The target is a dehydratase.

Target sequence: MMWYEDIEPGRVSELGSYTFTADDIVGFASQFDPQPFHLSDEAARNSLFGRLAASGWQTASVFMKLNVERIERNKAAYIARGETPPALGPSPGFDNMRWPRPVLAGDTVTYRSTTLSKRLSATRAGWGLFQELNEGFNQNGDKVFEFTANVFAPVRLAGAA

Starting minibinder: GEGKEKEVLNFLIEELKAVLELTKDMPEEDRAFTQGIASTPLYKIIYDNKKKSKSKEYKKELFQVMMEIKQSLPQNEWFPYFLWKLYKS

All structures and rankings here are computed predictions of binding, and none has been measured.

The first variant makes the replacement E29->Y in the binder's second helix, and it ranks far lower than the starting design. E29 forms a salt bridge with the target's R119, hydrogen-bonds to its S121 and rests against its F152. With tyrosine, the model cannot place the binder with confidence, so there are no new contacts to interpret. A bulky, neutral ring is probably a poor substitute for a carboxylate facing an arginine and a serine. The starting design remains the running best.

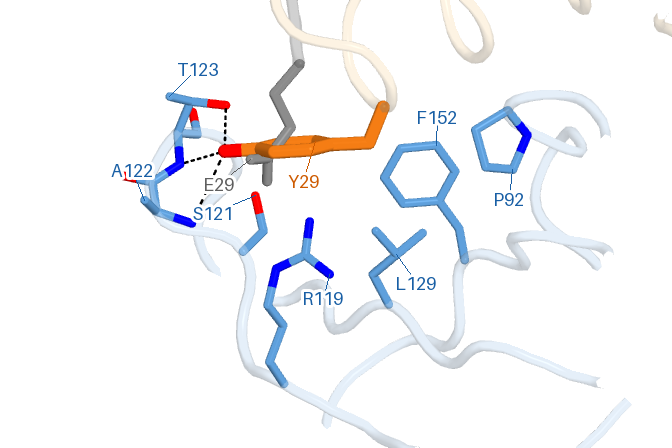
Binder replacement E29->Y near target R119, S121 and F152, with the old side chain gray, the new one orange and target residues blue. These views use one predicted model apiece and draw its polar contacts as dashes; the text goes by what most predictions agree on, which may be fewer bonds.

The next variant, P80->F in the binder's fourth helix, ranks higher. The proline touches target W57, A60, S61 and M64. Phenylalanine stays against W57, A60 and M64, makes a backbone hydrogen bond to S61, and reaches further, to target F94 and M97. Elsewhere, binder M67 now meets target W57, and binder W78 meets target I71. The likely explanation is that the ring fills a hydrophobic pocket that proline only partly occupies. The design with F80 becomes the running best.

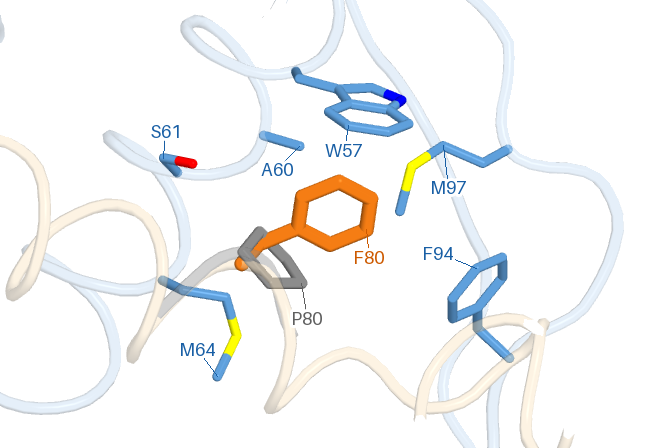
Binder replacement P80->F among target W57, A60, S61, M64, F94 and M97.

With A18->K, in the binder's first helix, the ranking stays about level. Neither alanine nor lysine has a lasting contact with the target, which probably explains why the added length and charge matter so little. The running best keeps A18.

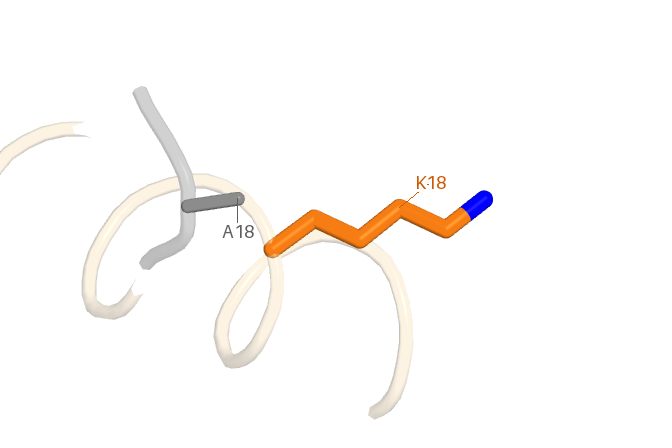
Binder replacement A18->K, with no target residue near enough to draw.

Replacing L86->M, toward the end of the binder's fourth helix, gives a variant that ranks higher. Both side chains lie against target F32. Meanwhile, binder K70 loses touch with target W57, and binder E77 with target F94. The flexible, unbranched methionine may settle more comfortably against the aromatic ring, but the contacts themselves do not explain the gain. M86 joins F80 in the running best.

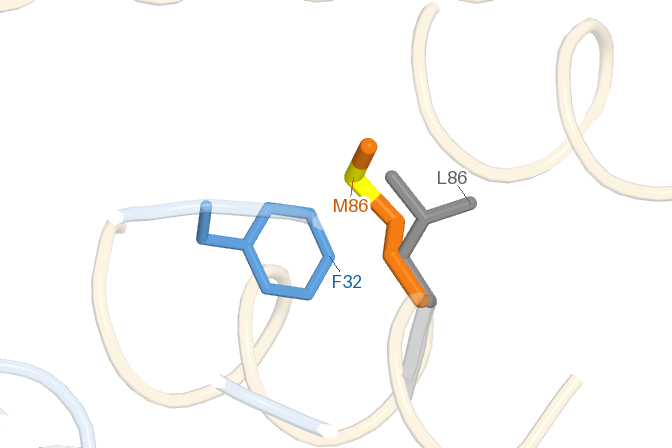
Binder replacement L86->M beside target F32.

Two replacements in that same helix, E77->R and M86->K, together rank far lower. E77 lies against target M64 and F147 and hydrogen-bonds to S91. Arginine keeps M64 but trades the other partners for L88 and a hydrogen bond to the backbone of G89. K86 still touches target F32, now bringing a charge to a hydrophobic contact.

The whole binder also shifts. Its Q75 loses both its packing and its backbone-to-backbone hydrogen bond with target F94, while its N76 gives up a bond to the backbone of target S91 and moves against F94. This rearrangement may be costly, as may the charge beside F32, but the two replacements cannot be judged separately. Neither is carried forward.

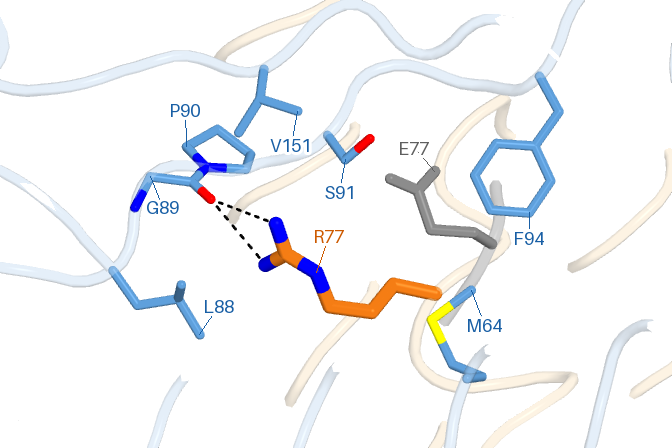
Binder replacement E77->R near target M64, L88, G89 and S91.

The variant F80->L ranks lower than the running best. Leucine still touches target W57, A60, M64 and F94, but it loses M97 and its contacts with S61, including the backbone hydrogen bond. Among other small changes, binder M67 leaves target W57 and binder K70 returns to it. Proline, leucine and phenylalanine are all nonpolar, so the comparison suggests that size and shape decide the matter, with the large flat ring filling this pocket best. F80 stays.

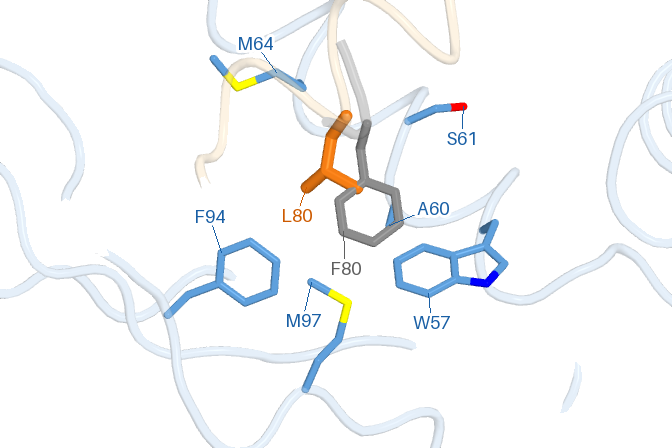
Binder replacement F80->L, shown with target W57, A60, S61, M64, F94 and M97.

Next come F79->Y and L83->Y, one turn apart in the binder's fourth helix, and the pair ranks far lower. F79 rests on target W57, whereas Y79 finds no consistent partner. Y83 touches the same target residues as the leucine, namely F28, F32 and W57. The lost contact at 79 could be responsible, or a larger ring with a polar hydroxyl could fit badly among the aromatics around 83. This variant does not distinguish between the two, and the running best retains F79 and L83.

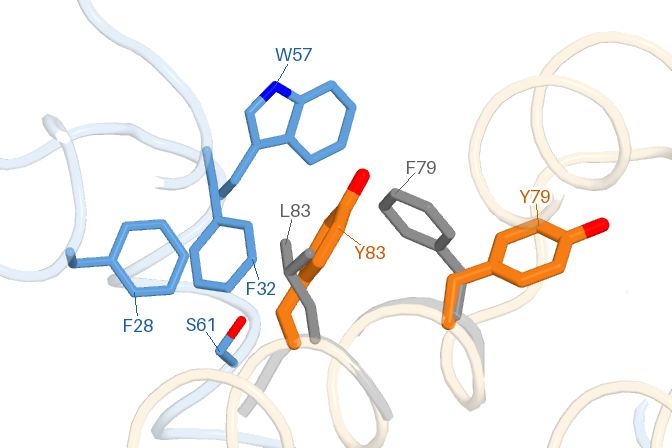
Binder replacements F79->Y and L83->Y near target F28, F32 and W57.

A variant carrying only L83->R ranks far lower. Leucine sits in the aromatic cluster of target F28, F32 and W57, and with arginine in its place no reliable binding arrangement is predicted. A charged group pays heavily for leaving water unless it finds a polar partner, so a plausible reading is that this cluster needs a compact, nonpolar side chain. The replacement is dropped.

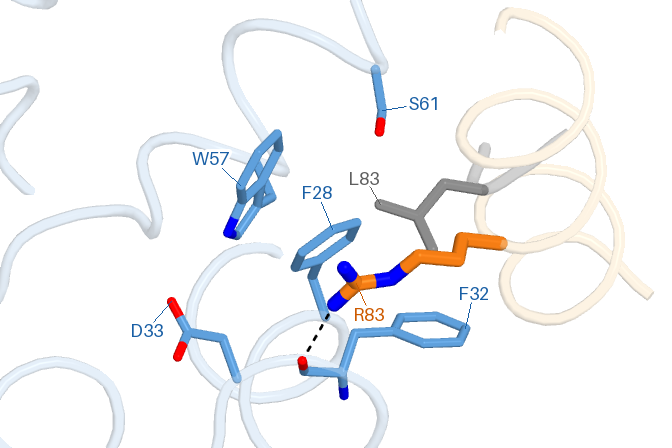
Binder replacement L83->R, with target F28, F32, D33, W57 and S61.

At the neighboring binder position, W84->I ranks lower. Tryptophan spans target Y18, S61, V62 and K65. Isoleucine holds on to S61, V62 and K65 but no longer reaches Y18. As at position 80, a smaller hydrophobic side chain appears to cover too little of the available surface. The running best keeps W84.

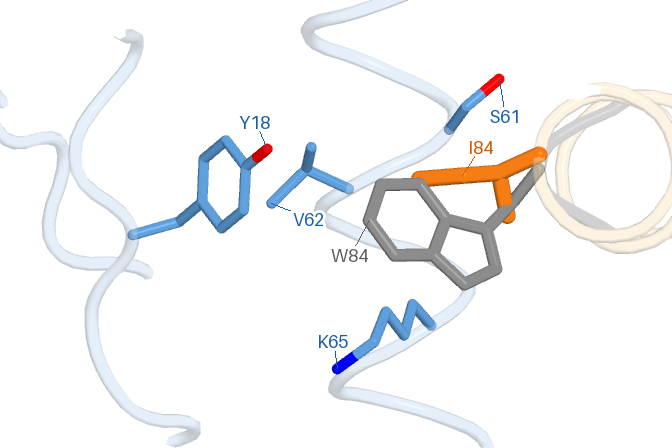
Binder replacement W84->I beside target Y18, S61, V62 and K65.

Combining E29->Q in the binder's second helix with E77->V in its fourth gives a variant that ranks far lower. Glutamine has nearly the shape of glutamate but no charge, and it keeps none of the contacts with target R119, S121 and F152. Valine lies against target M64, F94 and F147, but its side chain cannot hydrogen-bond to S91. The binder changes position, losing the bond between its Q75 and target F94, the bond between its N76 and target S91, and the contact of its W78 with target I71.

The result agrees with E29->Y in suggesting that position 29 needs its negative charge, although the valine may share the blame. Both glutamates are retained.

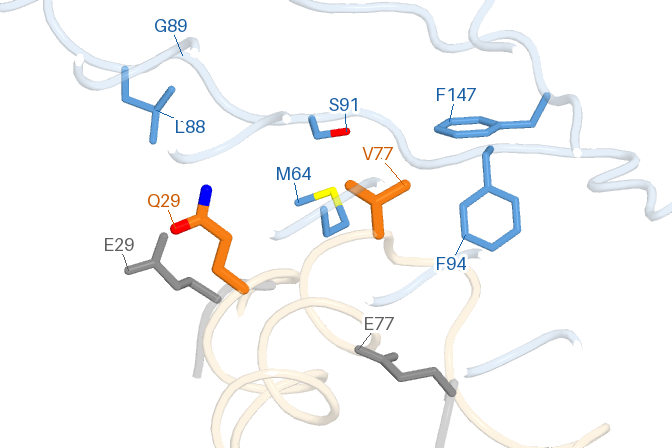
Binder replacements E29->Q and E77->V, with the old binder laid onto the new pose and target M64, S91, F94 and F147 among the residues drawn.

The replacement K50->Y, in the binder's second helix, ranks higher. Lysine only grazes target Q31. Tyrosine hydrogen-bonds to Q31 and brings its ring against target F32, which binder F63, L83 and M86 also approach from other helices. Further away, binder E77 regains target F94, and binder N76 loses its bond to the backbone of target S91. The gain probably comes from turning a marginal position into a real contact, though the ring and the hydroxyl are not separated here. Y50 enters the running best.

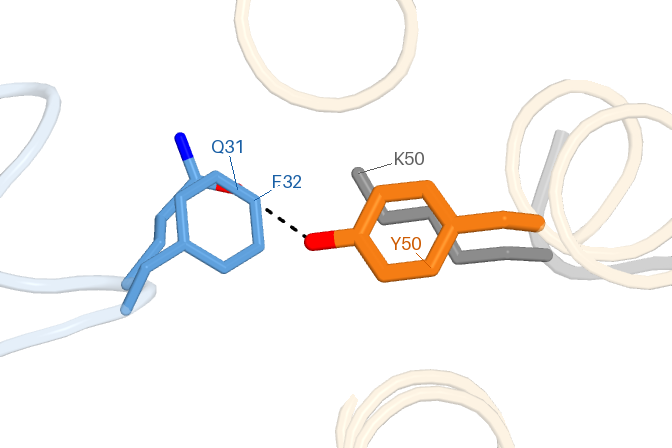
Binder replacement K50->Y next to target Q31 and F32.

For K85->L, the ranking is essentially unchanged. The position lies between binder W84 and M86, both of which touch the target, yet neither lysine nor leucine makes a persistent contact. Successive residues of a helix point in different directions, and a hydrophobic side chain presumably adds little when it has nothing to rest on. K85 stays.

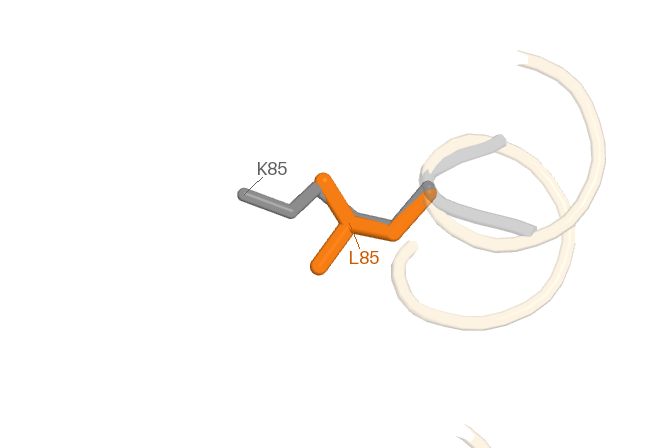
Binder replacement K85->L, where no target residue lies close enough to be shown.

The charge reversal E77->K ranks about the same as the running best. Lysine keeps target M64 and F147, touches S91 without the hydrogen bond, and loses F94. Binder Q75 also loses its backbone bond to target F94, and binder F80 its packing against target S61. Evidently, neither the negative charge at 77 nor these particular bonds are essential to the prediction. This is a reason for caution about the earlier pairs containing E77->R and E77->V, whose losses cannot simply be attributed to removing this glutamate. The running best keeps E77.

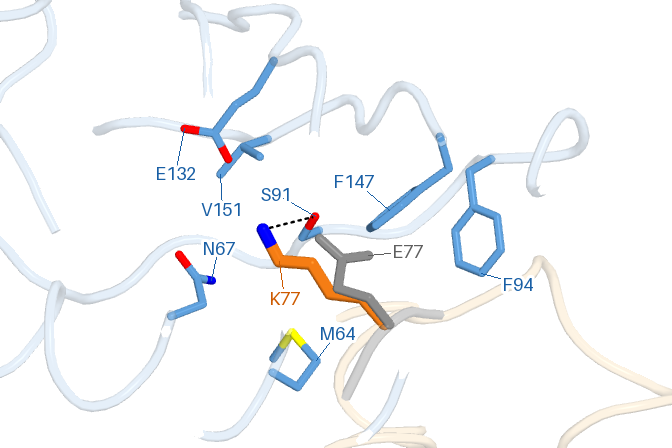
Binder replacement E77->K among target M64, S91, F94 and F147.

With L83->K, the variant ranks far lower. Lysine touches target F28, F32 and W57, just as leucine does, while binder E29 loses a hydrogen bond to target T123 and binder E77 loses target F94. Having the same neighbors does not guarantee the same fit, and the likely cost is a charged amino group held among aromatic rings. Lysine and arginine, each tested alone, thus point to the same need for a nonpolar side chain, and the pair containing Y83 is consistent with it. L83 remains.

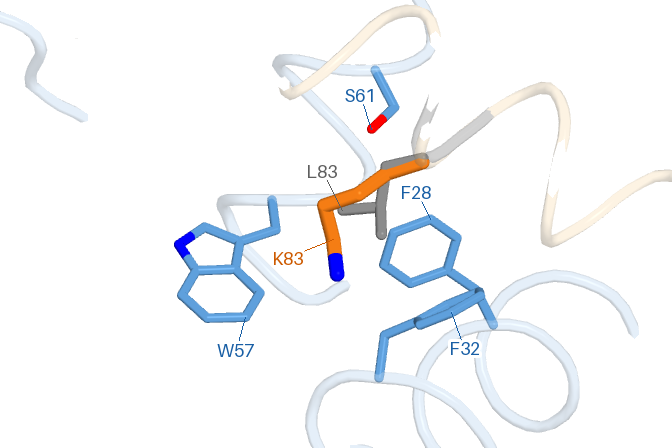
Binder replacement L83->K with target F28, F32, W57 and S61.

The variant with Y50->F and P74->V ranks higher. At binder position 50, removing the hydroxyl ends the hydrogen bond to target Q31, but the ring stays against F32. In the loop before the binder's fourth helix, P74 only brushes target P92, whereas valine packs against it. Binder D30 loses a hydrogen bond to target T123. Either replacement, or both, could supply the gain. The bond to Q31 appears dispensable in this combination, which suggests that the ring is the useful feature at 50. Both replacements pass into the running best.

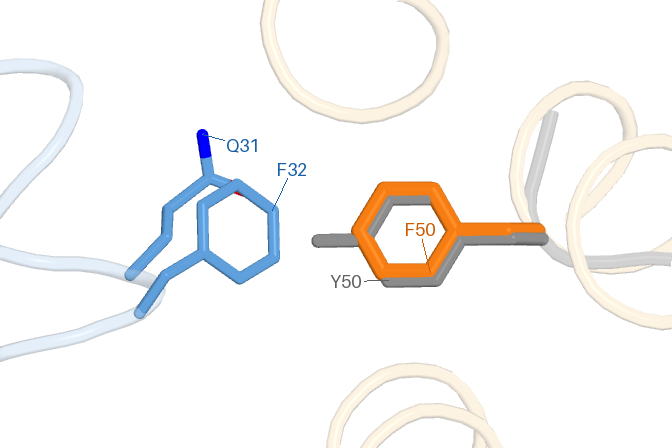
Binder replacement Y50->F beside target Q31 and F32.

This design is the best overall. It differs from the start by K50->F, P74->V, P80->F and L86->M, ranks far higher, and has a confidently predicted interface.

Final minibinder: GEGKEKEVLNFLIEELKAVLELTKDMPEEDRAFTQGIASTPLYKIIYDNFKKSKSKEYKKELFQVMMEIKQSLVQNEWFFYFLWKMYKS

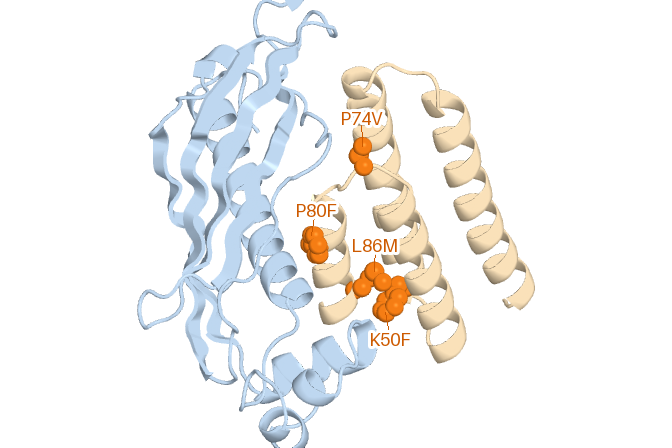
The final complex, with the target pale blue, the binder pale orange and the side chains that differ from the start as orange spheres.

For this target, the predictions favor broad hydrophobic coverage led by the binder's fourth helix. Position 80 prefers phenylalanine, reaching from target W57 and M64 across to F94 and M97. Position 84 prefers tryptophan, which extends to target Y18, and position 83 prefers leucine among target F28, F32 and W57. Around target F32, methionine is favored at binder 86 and an aromatic ring at 50. Valine at 74, against target P92, is supported only together with F50. Binder F33, W78, F79, Y81 and Y87 also line the modelled interface, but none was varied alone.

The clearest polar preference is glutamate at binder 29, paired with target R119 and S121. Position 77 accepts lysine, and the replacements tried at 18 and 85, which make no steady contact, change little. The predictions argue against a positive charge at 83, smaller side chains at 80 or 84, and loss of the carboxylate at 29. They also disfavor tyrosines at 79 and 83 together, and arginine at 77 combined with lysine at 86.